Target, a STAS/SEC14 domain-containing protein from Hymenobacter (possibly a single domain of it): MCSLLPASSICFENPLAVIAEEARGQYLRVVWKRAPWHLSAAQTVMEQLLVCLRRTGWGKILVKQPPMPAFPVSYHTWLLYNWLPRAQAAGAWCFALIPPRDLFAHVGYADFLSQLRQRGVHYTVADSREQAIAWLQQQTPTG

Starting binder, a 69-residue minibinder: HFFFFFNYYKAQELRRLVEAAERGEGPSAAEIRRVIRQIIDKLRELAEDDDGLYRKAIRQLRRVYRRYQ

Computed backbone of the complex, before any changes:
């Protein structure tokens, strides 16, 4: 009985990822695809996430990594030093992160997770979309 | 930026070593075990007070380690 409120709305898609606005939980969802890596295309995804964030004001974000490959250090560095401060300023405050399924990509992702932790980012690591959604639903802003 | 991403580069090294070993072009089992230990030690360091933070990854690495004992 939600005919007046769409459950999910795609706000951006390219070969690397889909971004959806999930009205039922008021969160943004980024699902990365297994596709050939291209830095500028990946940065475009994250720039469009900022657009969706500013439009919705929804500061809960679900990110699902592809099974592989590991994303390059240059991308993660840009996320930490450039994208993240802008996202936080736009209201992002809570991240549910589903890491790559491939062991080697997962291990490499741990470095990025450690950098998020050192910056005091509020996040959890989830094994599935369902687990990530459940965790996001329990989060309340502290201020 | 290499300094922040020890495990990223070590994981790439480990993948290359394991793939070579599977082709019979091998690094020694001892070399593979050494790289796995380096990764596990670093993951534990990164986890600090959160003992479970990388538990799944460490468990999977130990499984690979046992294949080369």

The site was mostly helical. It included a target stretch from L103 to R117, where hydrophobic side chains mingled with the charged D111 and R117, and a neighboring patch around V73. The binder's opening loop and first helix lay against the target's V73, F104, V107 and D111. Its second helix reached S114 and R117, and its third covered L103, H106, A110 and L113.

All structures and outcomes here were computed, not measured, and real binding may differ. Each design was built on the running best, initially the starting binder, and compared with it.

## Design 1

F5→Y/Y8→T was expected to leave binding about the same. In the binder's opening loop, Y5 kept phenylalanine's contact with the target's V73 but exchanged H76 and D111 for a hydrogen bond to T77. In the first helix, T8 gave up packing against the target's A70, P72 and V73, adding hydrogen bonds to D111 and the G108 backbone. Polar gains may have offset lost packing, and the starting binder remained the running best.

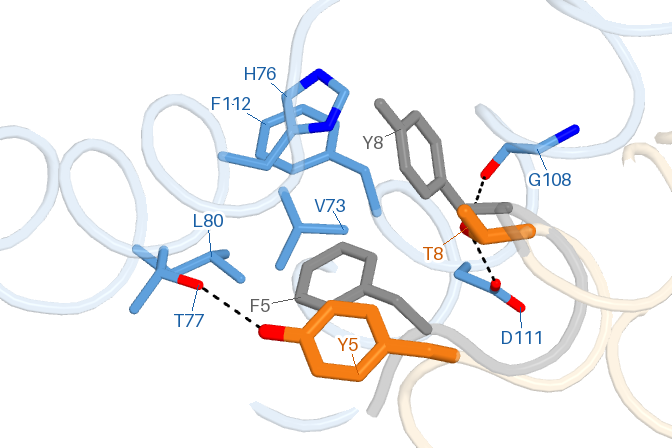
F5→Y/Y8→T, with old side chains in gray, new ones in orange and target residues, including V73, T77, G108 and D111, in blue. Each close-up shows one of several predicted models, with close polar atoms joined by dashes; some don't hold up in repeat predictions, and the text doesn't count them.

## Design 2

With F5→R/N7→K, the expectation was a much weaker binder. F5 had rested on the target's V73, H76 and D111, while N7, in the first helix, had touched V107 and hydrogen-bonded to D111. Positive charges might seem suited to that aspartate, but the complex could not be modelled reliably, leaving the cause unclear.

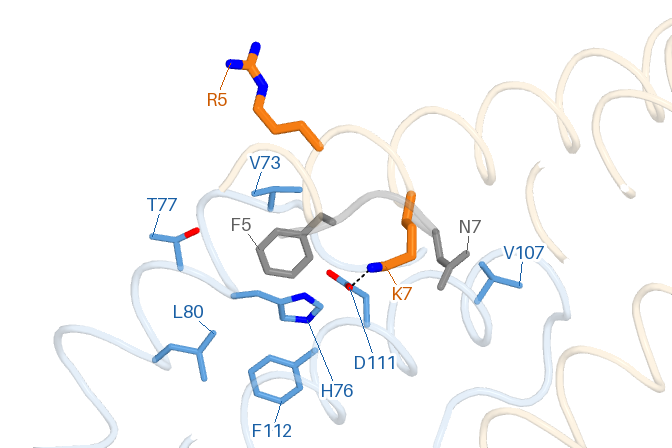
F5→R/N7→K near the target's V73, H76, V107 and D111.

## Design 3

N7→D/L43→N was also expected to bind much more weakly. D7 kept the backbone hydrogen bond to the target's D111 but brought a negative charge close to it, a plausible source of repulsion. Position 43, in the second helix, only grazed the target's A110 before and after. Although the binder's K42 gained a salt bridge to D111, its L46 and A47 lost their backbone hydrogen bonds to the target's R117.

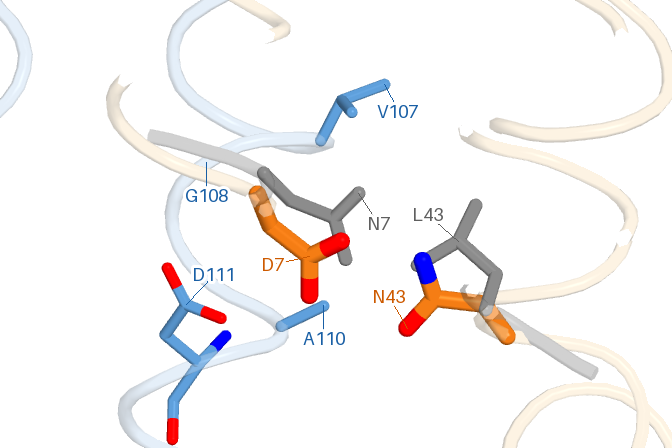
N7→D/L43→N beside the target's V107, A110 and D111.

## Design 4

F4→P/Y54→F gave a design expected to be a stronger binder. P4, in the opening loop, lay against the target's Q115 as phenylalanine had. In the third helix, F54 lost tyrosine's hydrogen bond to the target's A110 backbone but still packed against A110 and L113, and the binder's Y8 gained contact with G108. Proline may have stiffened the loop, or a plain ring may have suited the nonpolar patch. Both substitutions were carried forward in the new running best.

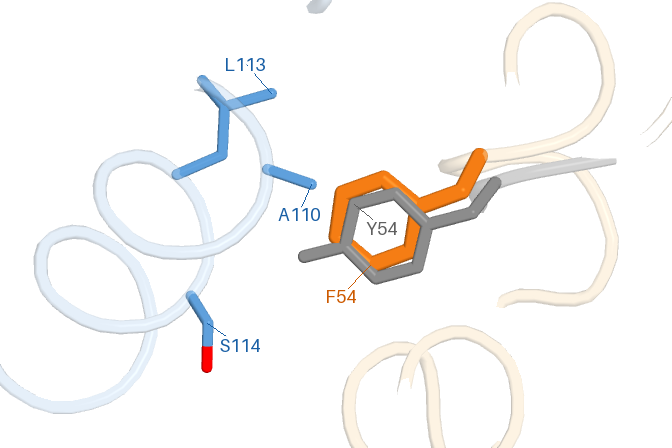
Y54→F with the target's A110, L113 and S114.

## Design 5

For D49→W/F54→I, expected binding was essentially unchanged. In the loop after the second helix, W49 replaced a salt bridge to the target's R117 with packing against it. The smaller I54 left the target's L113 and scarcely reached A110, while the binder's L53 picked up P99, H106 and A110, perhaps compensating. Design 4 stayed the running best.

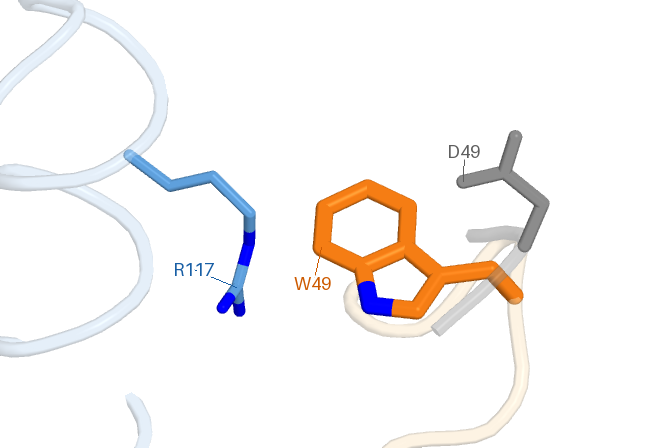
D49→W next to the target's R117.

## Design 6

A much weaker binder was expected from F6→N/N7→K. Both positions sat at the start of the first helix, where their backbones had hydrogen-bonded to the target's D111. Exposed amides at a helix's start are natural partners for a carboxylate, and the substitutions may have disturbed this arrangement, though no dependable pose emerged to show it.

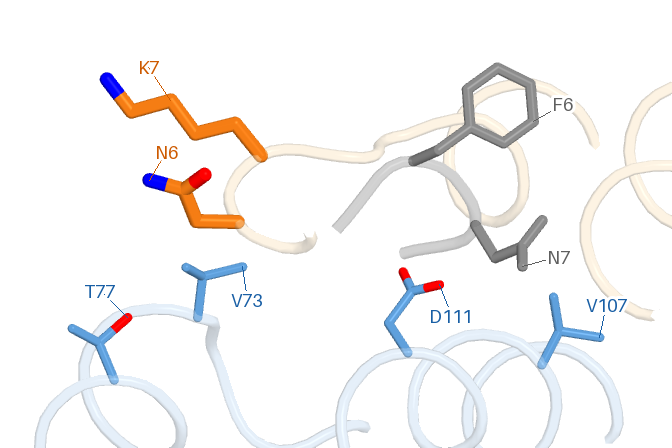
F6→N/N7→K laid onto the earlier design's pose, near the target's V73, V107 and D111.

## Design 7

F5→E/Y9→L was expected to be a much weaker binder. E5 still touched the target's V73 but no longer H76 or D111. In the first helix, L9 made no stable contact where tyrosine had met V73. The binder's F3 now reached V73, yet losing two aromatic rings and adding an acid near D111 probably cost more.

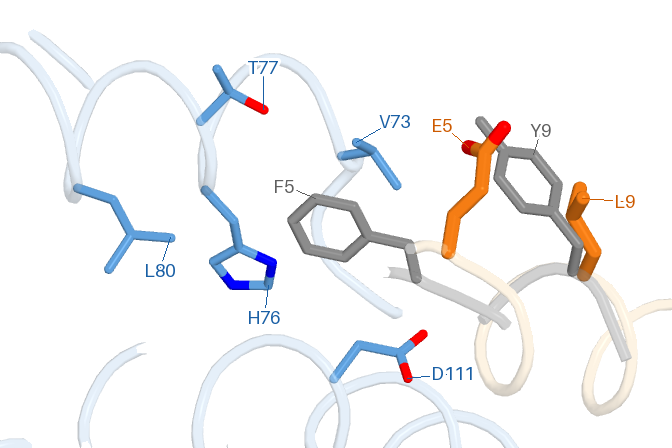
F5→E/Y9→L around the target's V73, H76 and D111.

## Design 8

The N7→H/R15→N design was expected to be a weaker binder. H7 reproduced asparagine's contacts with the target's V107 and D111. Farther along the first helix, N15 still lay against the target's F104 but lacked arginine's salt bridge to D102. That was a plausible cost, although the binder's F5 and Y8 also lost the target's H76 and G108, respectively.

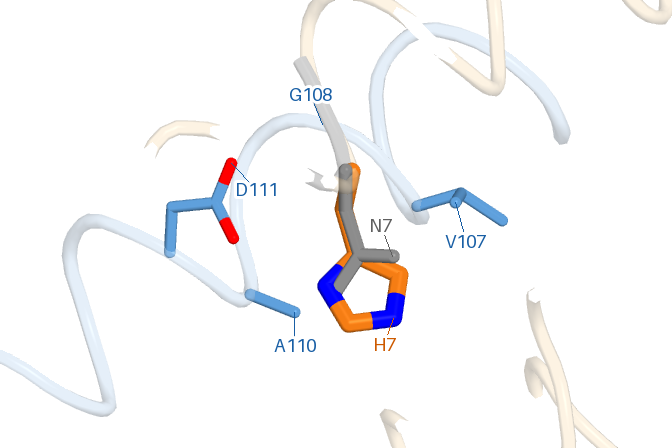
N7→H beside the target's V107, G108 and D111.

## Design 9

Q60→H/L61→A, in the third helix, was expected to weaken binding. H60 preserved glutamine's contact with the target's L103 and its hydrogen bond to H106, adding packing against H106. A61, however, hardly reached the target's L103 and lost V107, both of which leucine had covered. The binder's V64 gained contact with L103, but the lost hydrophobic bulk seemed the likelier influence.

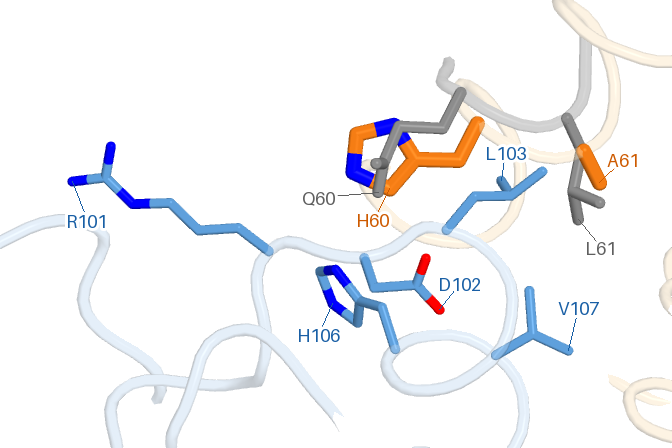
Q60→H/L61→A facing the target's L103, H106 and V107.

## Design 10

N7→S/K56→Q likewise produced what was expected to be a weaker binder. S7 kept the hydrogen bonds to the target's D111 but no longer reached V107. In the third helix, Q56 lost lysine's packing against the target's H106 and only brushed D127. The binder's F6 also lost its backbone bond to D111, and its R15 the salt bridge to D102, so the cost may have been spread widely.

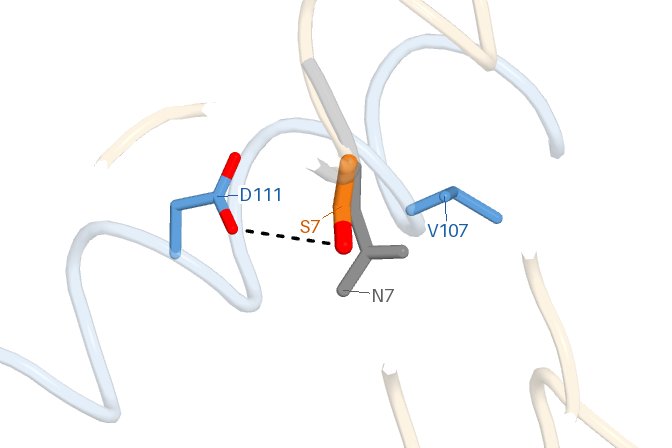
N7→S with the target's V107 and D111.

## Design 11

Much weaker binding was expected for R15→P/Q60→F. No reliable pose was found, so the explanation rested on chemistry. Proline could not replace R15's salt bridge to the target's D102 and may have distorted the first helix. Phenylalanine, meanwhile, could not supply Q60's hydrogen bond to the target's H106.

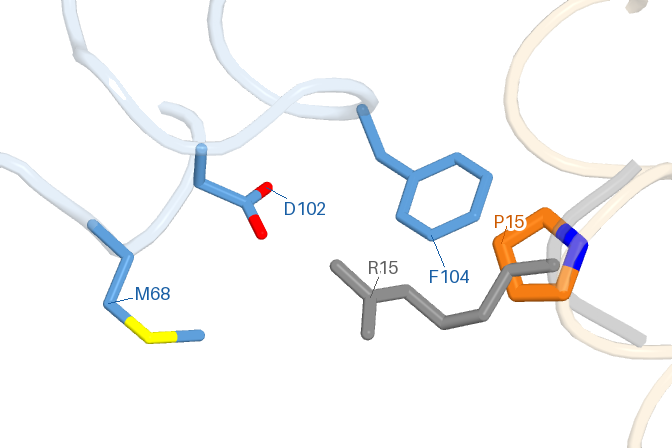
R15→P laid onto the earlier design's pose, near the target's M68, D102 and F104.

## Design 12

A11→L/Q60→N was expected to be a far weaker binder. A11, in the first helix, had pointed its methyl group at the target's F104 and V107, where leucine may have been too large. Shortening Q60 could also have broken its hydrogen bond to the target's H106. The modelled complex was too uncertain to distinguish these possibilities.

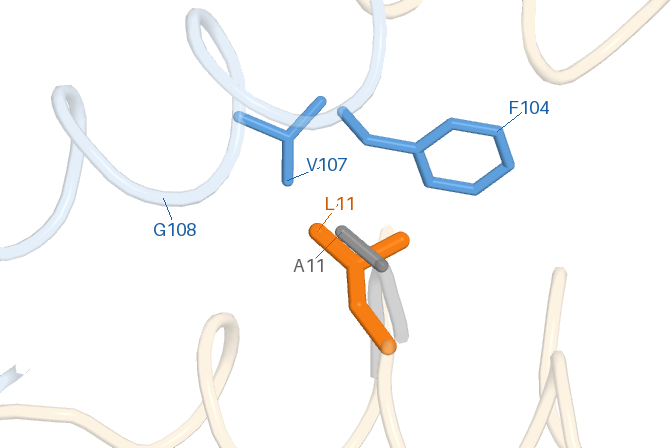
A11→L by the target's F104, V107 and G108.

## Design 13

With P4→L/A11→I, the binder was again expected to be much weaker. L4 still touched the target's Q115, and I11 still touched F104 and V107, so the contacts did not explain the drop. Branched isoleucine may have crowded a space suited to alanine, though proline's rigidity was lost at the same time.

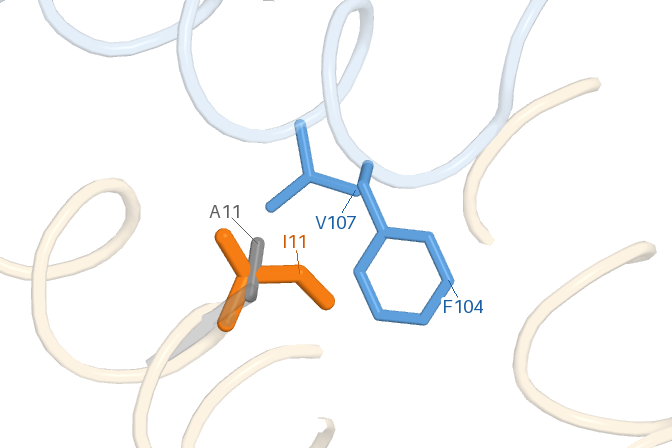
A11→I against the target's F104 and V107.

## Design 14

Y9→L/A11→F led to a design expected to bind far more weakly, with no trustworthy pose. It removed the tyrosine that had met the target's V73 and put a ring where alanine had fitted against F104 and V107. Leucine, isoleucine and phenylalanine at binder position 11 had now all accompanied large predicted losses, suggesting a size limit, although none was tested alone.

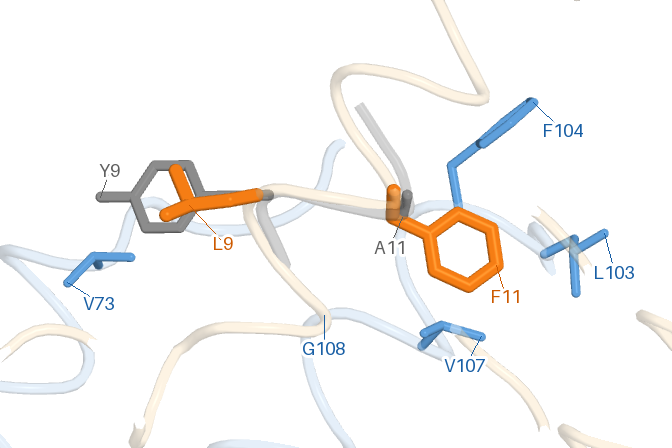
Y9→L/A11→F near the target's V73, F104 and V107.

## Design 15

A47→P/L61→Y was expected to make a much weaker binder. In the second helix, P47 lost alanine's backbone hydrogen bond to the target's R117 and only skimmed S114. Y61 still met the target's L103 and V107, but the binder's A11, L46 and A57 lost V107, S114 and H106, respectively. A helix-breaking proline, a bulkier ring or both may have shifted the fit.

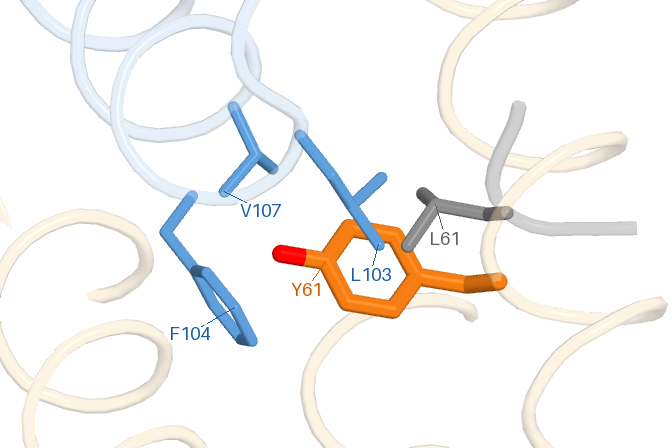
L61→Y with the target's L103, F104 and V107.

## Design 16

For I39→Y/D50→W, the expectation was much weaker binding. I39, in the second helix, had been only marginally in contact with the target's V107, and D50, in the following loop, with R117. Large rings might have filled gaps or disrupted the binder's own packing. With no credible pose, the cause stayed unresolved.

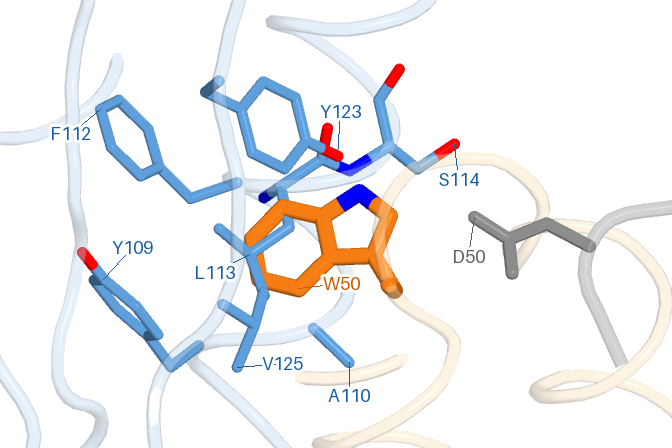
D50→W laid onto the earlier design's pose, near the target's L113, S114, Y123 and V125.

## Design 17

L14→A/A57→L was expected to be a stronger binder. In the first helix, A14 still touched the target's F104, which the binder's V18 and I36 now reached too. In the third, L57 extended alanine's contact with the target's H106 to include V107. Trimming one side chain while enlarging the other may have seated the helices more snugly, despite the loss of the binder's A47 backbone bond to R117. This became the running best, with both substitutions carried forward.

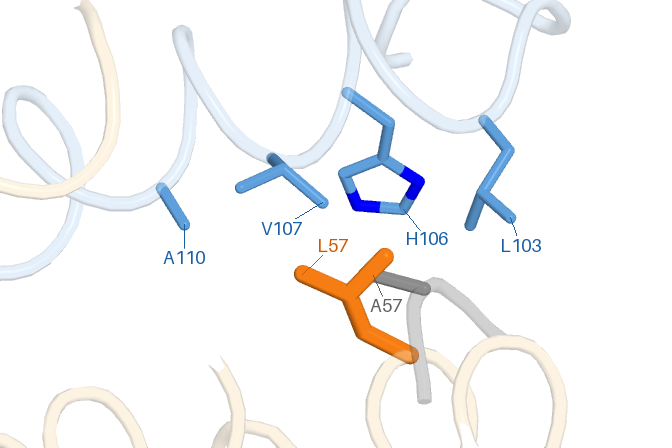
A57→L among the target's L103, H106, V107 and A110.

## Design 18

N7→K/E48→Q was expected to be a weaker binder than design 17. K7 formed a salt bridge with the target's D111 but exchanged V107 for A110, and the binder's F6 lost its backbone bond to D111. Loop position 48 had no lasting target contact either way. As in designs 2 and 6, lysine accompanied a predicted loss, suggesting that complementary charge did not ensure a good fit.

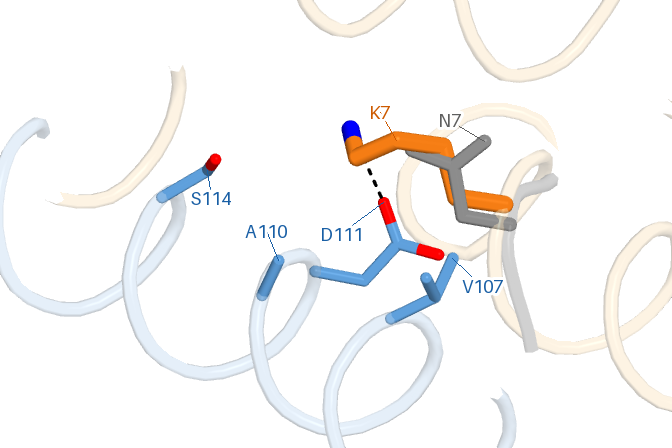
N7→K beside the target's V107, A110 and D111.

## Design 19

N7→L/Y8→F was expected to bind about as well as the running best. L7 lost the side-chain hydrogen bond to the target's D111 but kept the backbone one and the packing against V107. F8 retained the target's P72 and V73 and its own backbone bond to D111, giving up A70 and G108. The backbone bonds thus appeared more important than asparagine's polar tip. Design 17 was retained.

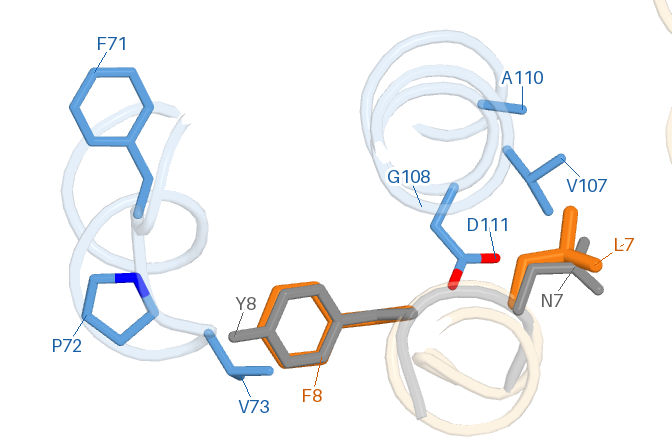
N7→L/Y8→F with the target's P72, V73, V107 and D111.

## The resulting binder

The overall best was design 17, carrying F4→P/L14→A/Y54→F/A57→L. It had a confidently modelled interface and was expected to be a much stronger binder than the starting design.

Its sequence: HFFPFFNYYKAQEARRLVEAAERGEGPSAAEIRRVIRQIIDKLRELAEDDDGLFRKLIRQLRRVYRRYQ

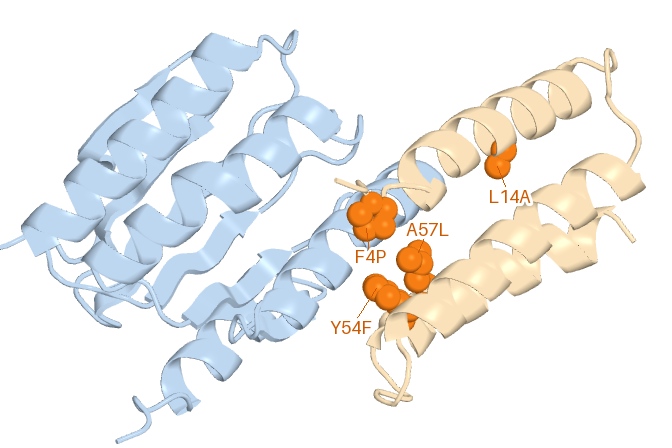
The whole final complex, with the target in pale blue, the binder in pale orange and side chains that differ from the start as orange spheres.

Because substitutions came in pairs, preferences at single positions remained inferences. The predictions favored a binder whose first helix began at the target's D111, with backbone hydrogen bonds from positions 6 to 8. Asparagine or leucine suited binder position 7, and aromatic rings at 5 and 9 suited the target's V73 patch.

Around the target's L103, F104, H106 and V107, the predictions favored nonpolar side chains of matched size: alanine at binder positions 11 and 14, and leucine at 57 and 61. The binder's F54 covered A110 and L113, though isoleucine was tolerated alongside D49→W. At the edges, the best design placed P4 against the target's Q115, Q60 against L103, and R15 and K56 in salt bridges with D102 and D127.

The predictions argued against charge at binder positions 5 and 7, extra bulk at 11, a much smaller or larger residue at 61, and proline at the helical positions 15 and 47.